Biochemist: The target is a DUF3037 domain-containing protein: MPARCSFDYAIVRVVPRVEREEFVNAGVILFCLAQDFLAARVELDRERVRALFPGVDLPLVEEHLAALSRVAAGGEGSGPIGGLSLRERFHWLVAPRSTVIQVGPVHSGVCEVPAQALEKLLDRMVRTAPDPRR

The starting minibinder is: SPNLTQKEKRELQLKKQALMDEIYVEMLKKFKELFKGLFPDGVDEDKMLRDPNAFGAENLPPVNEDVTLEEIAESRKKAAKILNKKIKEAQQ

Computed backbone of the complex, before any changes:
């Protein structure tokens, strides 16, 4: 049986007007130290974000969201943060911010395959599709 | 920068973010250096970093539409003050 690992995760939020504190979930960051896993998956619902603020700069938001995925992956083209260790990159990714891209609280779970846990969290927390188990 | 196009504003925001990210990395490296000097016998830096406010980076200016390049440039001075405060707290 594959080994279970504990993981930490946080939900990525787009907050189009920070002072209003309204947001749309737009991704998941998941970290499992035991399996050397760190990923940030982002999926922006442009229609829902524009409904909150029609004047939002969606290309800029998308660039900031894509940068999270690159930082999590690390390596070439991931910018200054991407050269840090896995733990340090996770710390930066989930840090509290008052900008258009924010993250929710860090939560913990247990899984066998972090990438599958990440996909399940995307389905439950970010996507609006019906639950396939129904 | 009074009459920037939307594209130029976006490019400026990305530049501001990259500069702040460089400052964040410099701050983290300095913090680790100073922290090792205080606790040379193997304090686990990764355990310490579980605190989201461990070295005070949350006190740097947010990279929003209003922050200026001058404010970002001054952030190195703020970073030094923040780190000194955190190190003094750790000594107690």
């Amino acid at each position: 049986m594959p080994a279970r690992c504990s993981f930490d995760y946080a939900i990525v939020r787009v907050v189009p007007r920070v002072e209003r504190e309204e947001f749309v979930n737009a991704g998941v960051i998941l970290f499992c130290l035991a399996q050397d896993f760190l990923a940030a998956r982002v999926e922006l619902d442009r229609e829902r974000v524009r409904a909150l603020f029609p004047g939002v700069d969606l290309p800029l938001v998308e660039e900031h969201l894509a940068a999270l995925s690159r930082v999590a992956a690390g390596g070439e083209g991931s910018g200054p943060i991407g050269g840090l260790s896995l733990r340090e990159r996770f710390h930066w990714l989930v840090a509290p911010r008052s900008t258009v891209i924010q993250v929710g609280p860090v939560h913990s779970g247990v899984c066998e395959v972090p990438a599958q846990a990440l996909e399940k969290l995307l389905d439950r927390m970010v996507r609006t599709a019906p639950d396939p188990r129904r | 920068s009074p009459n920037l196009t939307q594209k130029e504003k976006r490019e400026l925001q990305l530049k501001k973010q990259a500069l702040m990210d460089e400052i964040y990395v410099e701050m983290l490296k300095k913090f680790k250096e100073l922290f090792k000097g205080l606790f040379p016998d193997g304090v686990d830096e990764d355990k310490m970093l579980r605190d989201p406010n461990a070295f005070g980076a949350e006190n740097l200016p947010p990279v929003n539409e209003d922050v200026t390049l001058e404010e970002i440039a001054e952030s190195r001075k703020k970073a030094a003050k923040i780190l000194n405060k955190k190190i003094k707290e750790a000594q107690q």

All structures and binding effects here come from computation rather than measurement.

The first step makes Q17H, D21N and E22Y in binder helix 1, where Q17 touches target H64, D21 target P80 and I81, and E22 target P80. Is that a predicted gain, loss or neutral for binding?

Structural biologist: A large loss. The variant cannot be placed reliably on the target, and no single mutation can be blamed.

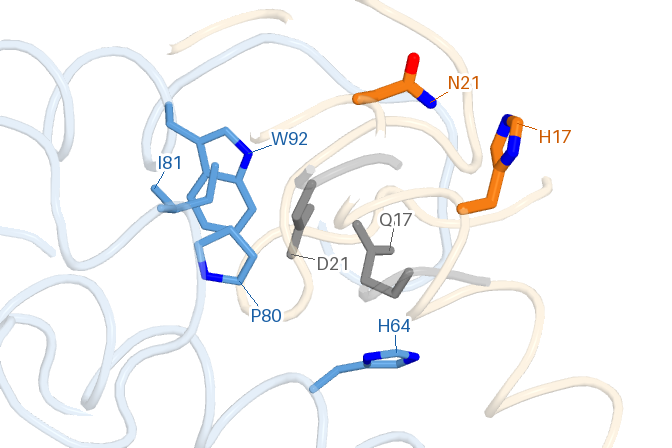
D21N and Q17H overlaid on the parent's pose near target H64, P80, I81 and W92, with old side chains gray, new ones orange and target residues blue. The close-ups each come from a single predicted structure, whose polar contacts are dashed; only those that persist from model to model count as bonds in the text.

Biochemist: Binder Y24 touches target I81 and W92 and hydrogen-bonds to H91, while binder K29 and N59 lack steady contacts. Do Y24W, K29E and N59Q improve predicted binding?

Structural biologist: No, they're roughly neutral, so the parent stays. W24 loses the hydrogen bond but adds target L84, while E29 approaches target E88. Extra packing may offset charge repulsion.

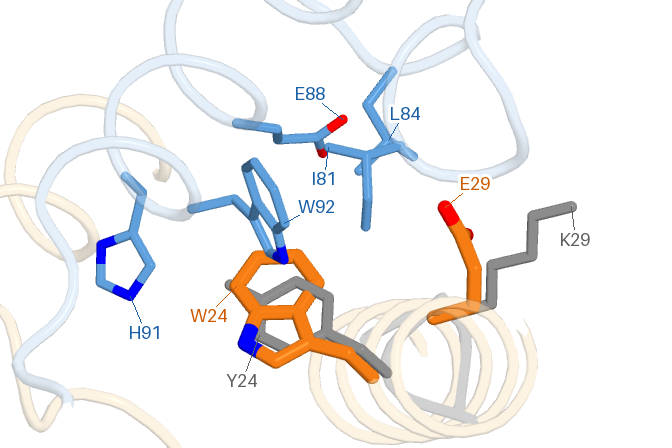
Y24W and K29E near target I81, L84, E88, H91 and W92.

Biochemist: K86L changes a helix 3 lysine with no lasting target contact. Keep or toss?

Structural biologist: Toss; predicted binding worsens sharply, leaving no dependable docking. Contacts don't explain it.

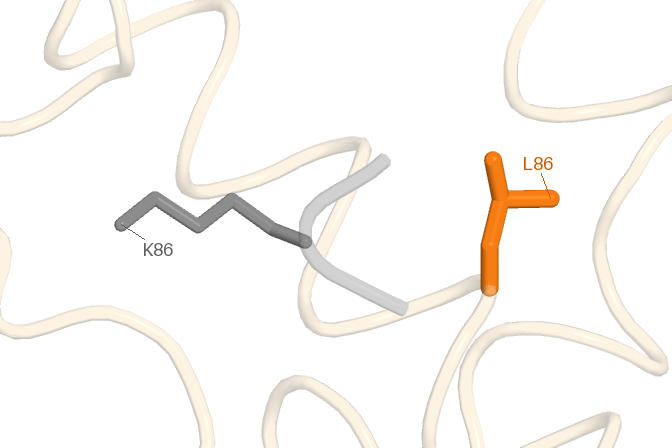
K86L overlaid on the parent's pose, with no target residue nearby.

Biochemist: In helix 2, R50 sits near the similarly charged target R87. Does R50D leave predicted affinity intact?

Structural biologist: Yes, and the parent stays. D50 finds no steady partner, and relieving that repulsion apparently counts for little.

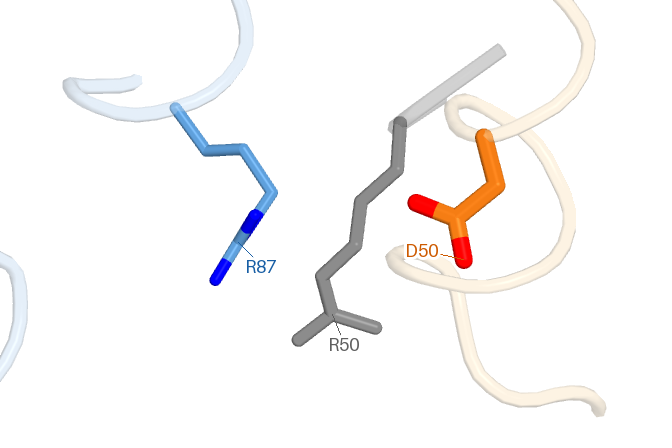
R50D near target R87.

Biochemist: What verdict would you give Q13A, D21N and Y24W? Q13 touches target L60, while D21 and Y24 cover target P80, I81, H91 and W92.

Structural biologist: Favourable; predicted binding goes up, making this the parent. A13 retains target L60, N21 retains I81, and W24 meets target I81, H91, W92 and A95. A larger ring and less charge may suit this largely nonpolar patch, though no mutation is isolated.

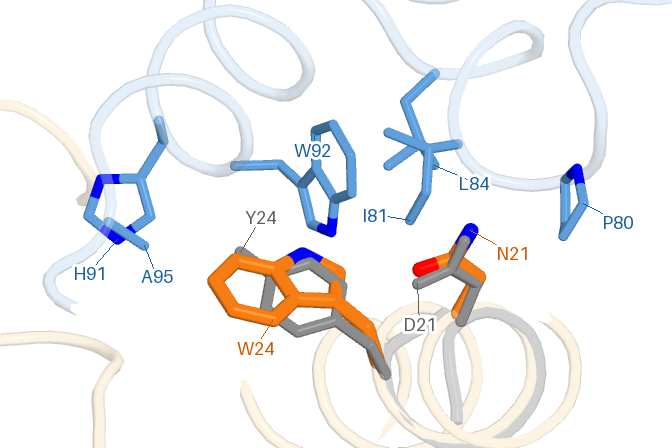
Y24W and D21N near target P80, I81, L84, H91, W92 and A95.

Biochemist: K29P replaces a helix 1 residue without a steady target partner. Gain, loss or neutral?

Structural biologist: A predicted loss. P29 has no partner either, but contacts shift elsewhere, and binder F55 loses its backbone hydrogen bond to target H91. Proline probably distorts the helix.

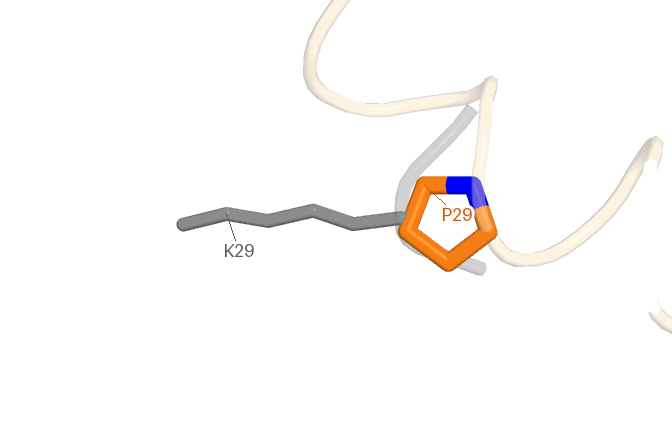
K29P, with no target residue nearby.

Biochemist: The binder's loop residue V63 grazes target S98 and T99. Does V63Y improve binding?

Structural biologist: Yes, in the prediction, and it becomes the parent. Y63 rests against target T99, and binder F55 against target H91. The larger side chain may bridge a gap.

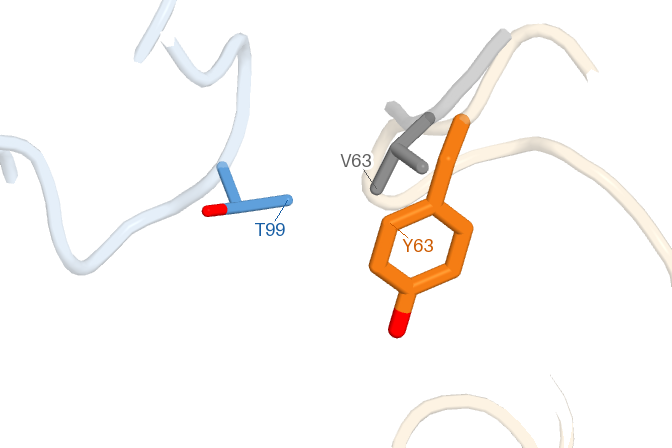
V63Y near target T99.

Biochemist: R10 forms a salt bridge with target D57 and touches P59 and L60, K32 pairs with target E88, and D51 skims target H91. Keep or toss R10K, K32E and D51Q?

Structural biologist: Toss; expected binding is far worse, with no reliable placement. Reversing the charge facing target E88 and shortening the reach toward D57 are plausible causes.

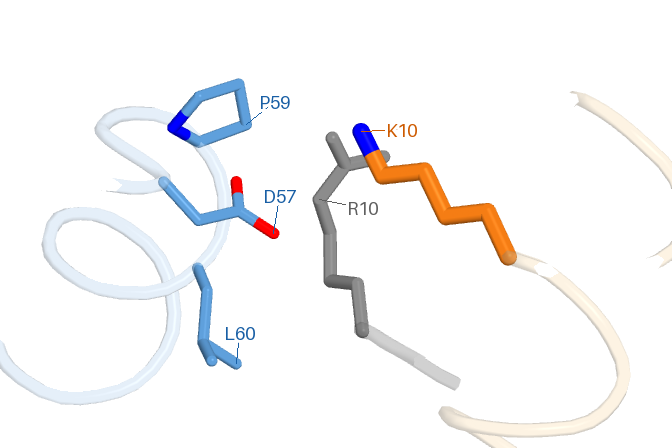
R10K overlaid on the parent's pose near target D57, P59 and L60.

Biochemist: K9, in helix 1, has no persistent target contact. Does K9R leave affinity intact?

Structural biologist: No, predicted affinity drops. R9 gains no partner, and binder F55 loses its packing against target H91, though the connection is unclear.

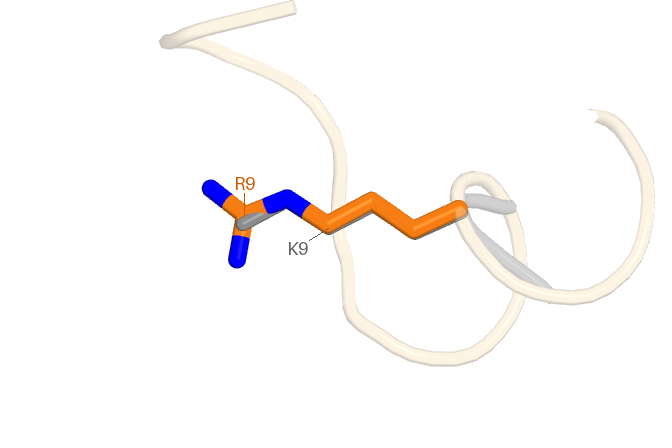
K9R, with no target residue nearby.

Biochemist: L14 touches target L60, L28 target L84 and E88, and L49 target R87, E88 and H91. Your verdict on L14M, L28V and L49F?

Structural biologist: Unfavourable; computed binding goes far down. M14 trades target L60 for E63, V28 loses target L84, and F49 keeps its neighbours, adding a backbone hydrogen bond to target H91. Lost packing between leucines may be the cost.

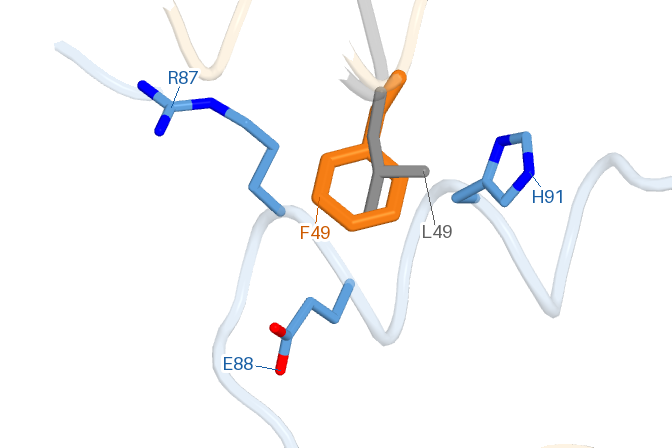
L49F near target R87, E88 and H91.

Biochemist: Q6 lies against target D57, A18 has no steady partner, and D51 brushes target H91. How would you label Q6K, A18E and D51E?

Structural biologist: A large predicted loss, although lysine might seem to suit target D57. Without a trustworthy modelled complex, the cause stays open.

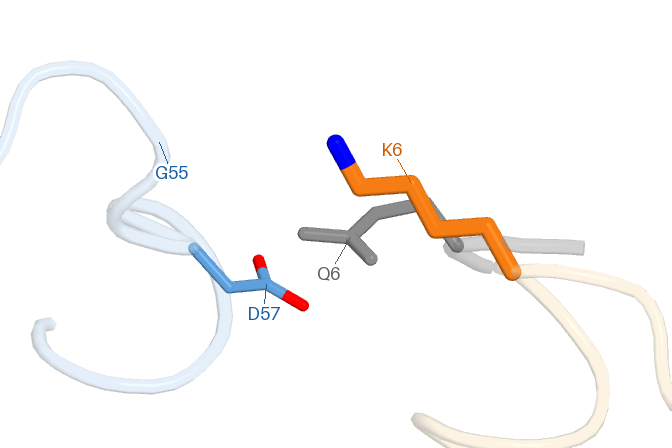
Q6K near target G55 and D57.

Biochemist: N21 touches target I81, R50 lies near target R87, and N64 touches target S98. Do N21H, R50M and N64Q improve binding?

Structural biologist: No, they make predicted binding much worse, and the placement is uncertain. Histidine may fit poorly beside target I81, but the other mutations could contribute.

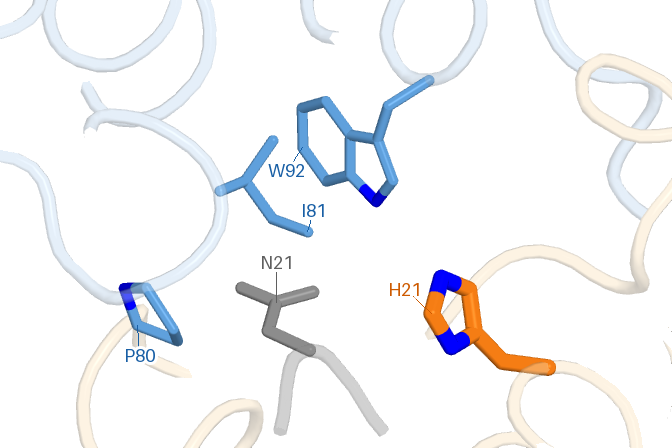
N21H overlaid on the parent's pose near target P80, I81 and W92.

Biochemist: Q6 meets target D57, V25 nestles against target P80, I81 and L84, and D46 just reaches target R87. Q6L, V25Q and D46N: keep or toss?

Structural biologist: Toss; predicted binding falls steeply, with no convincing arrangement. Polar glutamine on that hydrophobic patch is one suspect.

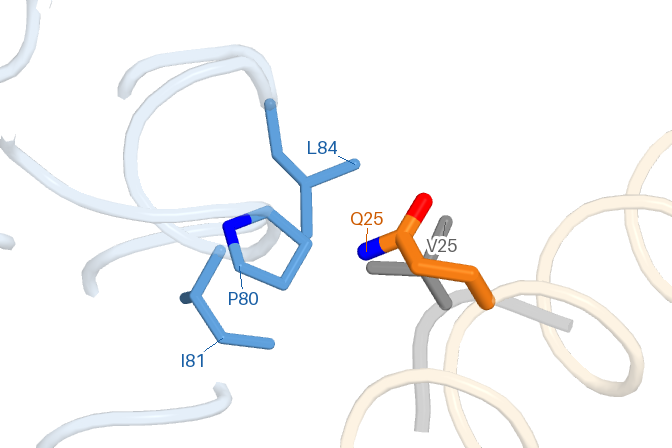
V25Q overlaid on the parent's pose near target P80, I81 and L84.

Biochemist: K9 still lacks a partner, P52 grazes target H91, and Y63 touches target T99. Do K9R, P52M and Y63V leave affinity intact?

Structural biologist: No, predicted affinity actually increases, and this becomes the parent. R9 and M52 make no steady contacts, V63 holds target T99, and binder N21 gains a hydrogen bond to target W92. Binder W24 leaves target A95 and takes over L84 from binder V25. Since K9R alone hurts and Y63V undoes a gain, removing proline from helix 2 may be what helps, but P52M isn't isolated.

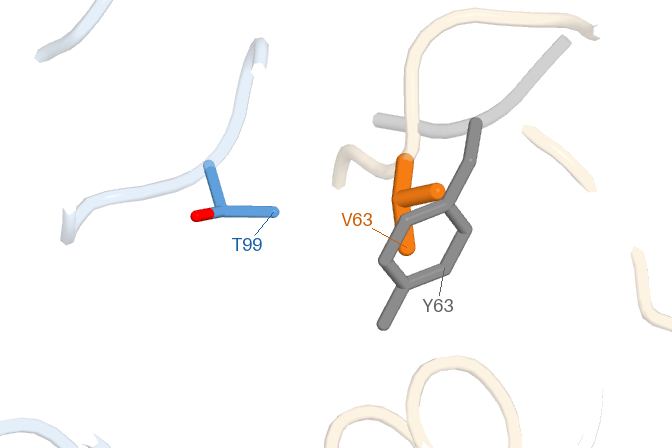
Y63V near target T99.

Biochemist: Q6 touches target D57, N21 touches target I81 and hydrogen-bonds to W92, and D46 pairs with target R87 and hydrogen-bonds to H91. What verdict for Q6R, N21D and D46W?

Structural biologist: Unfavourable; modelled binding drops greatly. R6 only skims the target, D21 touches target P80 and I81, and W46 lies against target R87 and H91. Packing probably cannot replace the lost salt bridge and hydrogen bonds.

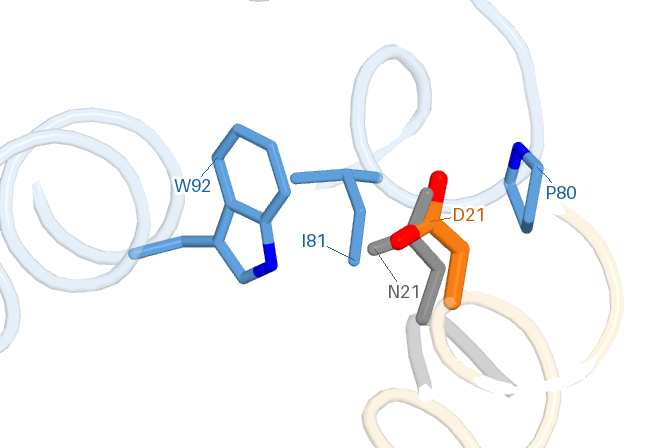
N21D near target P80, I81 and W92.

Biochemist: Q6 contacts target D57, L14 target L60 and E63, and E45 forms a salt bridge with target R87. Are Q6G, L14F and E45D a gain, loss or neutral?

Structural biologist: Predicted neutral, so the parent stays. F14 adds target H64 as binder Q17 loses it, while G6 and D45 scarcely reach their partners. These changes may cancel.

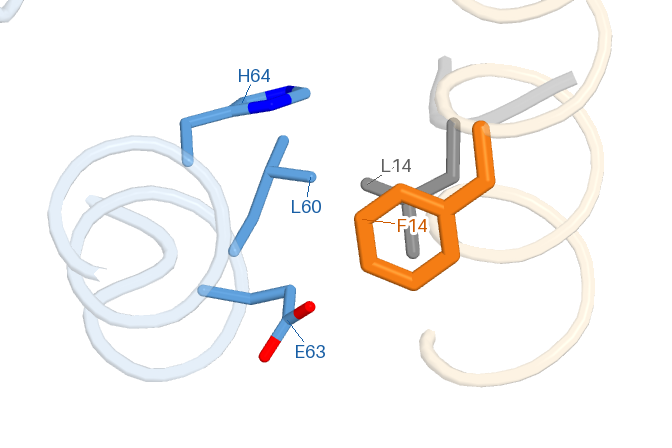
L14F near target L60, E63 and H64.

Biochemist: Does E45L, replacing that same partner of target R87, improve binding?

Structural biologist: No, it's predicted to be roughly neutral, and the parent stays. L45 touches target R87 without the salt bridge, which may be dispensable because binder D46 also supplies one.

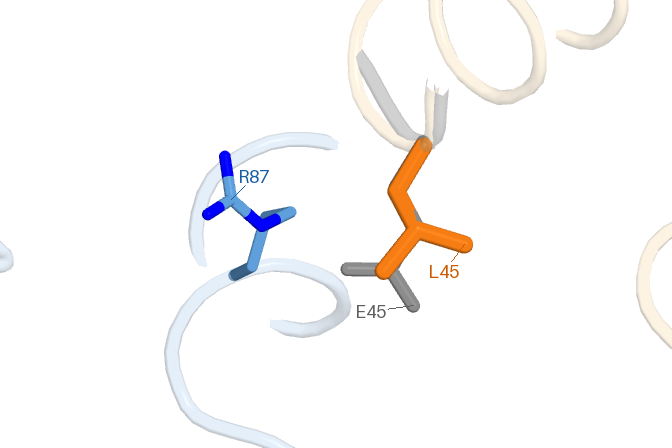
E45L near target R87.

Biochemist: Which design comes out best?

Structural biologist: The one carrying K9R, Q13A, D21N, Y24W and P52M, predicted to bind far better than the start, with a confidently modelled interface: SPNLTQKERRELALKKQALMNEIWVEMLKKFKELFKGLFPDGVDEDKMLRDMNAFGAENLPPVNEDVTLEEIAESRKKAAKILNKKIKEAQQ

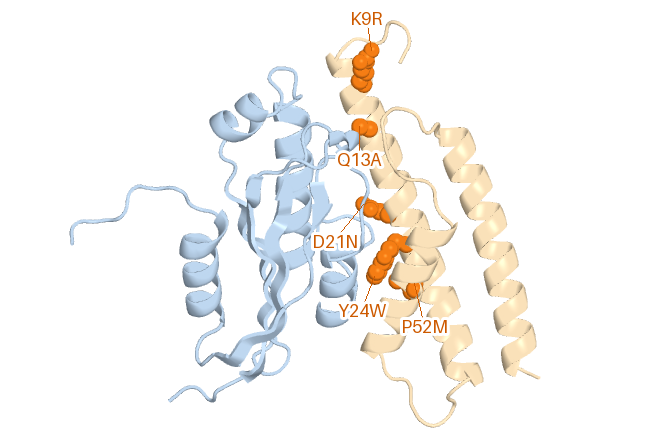
The final complex, with the target pale blue, the binder pale orange and side chains that differ from the start as orange spheres.

Biochemist: What does this target want from a binder?

Structural biologist: The predictions favour a nonpolar centre flanked by complementary charges. On binder helix 1, that means aromatic W24 against target L84 and W92, L28 against target L84, and a neutral amide at 21 hydrogen-bonding to target W92. Small A13 and hydrophobic L14 cover target L60, while positive R10 and K32 pair with target D57 and E88. On helix 2, acidic D46 and nonpolar L49 engage target R87 and H91, and N53 hydrogen-bonds to the target's H91 backbone. Binder positions 45 and 50 tolerate some change.

They disfavour proline at binder position 29 and leucine at 86, although neither position steadily contacts the target. More tentatively, since these mutations come in groups, they argue against reversing the charge at 32, making 25 polar, shrinking 28 or replacing the acid at 46.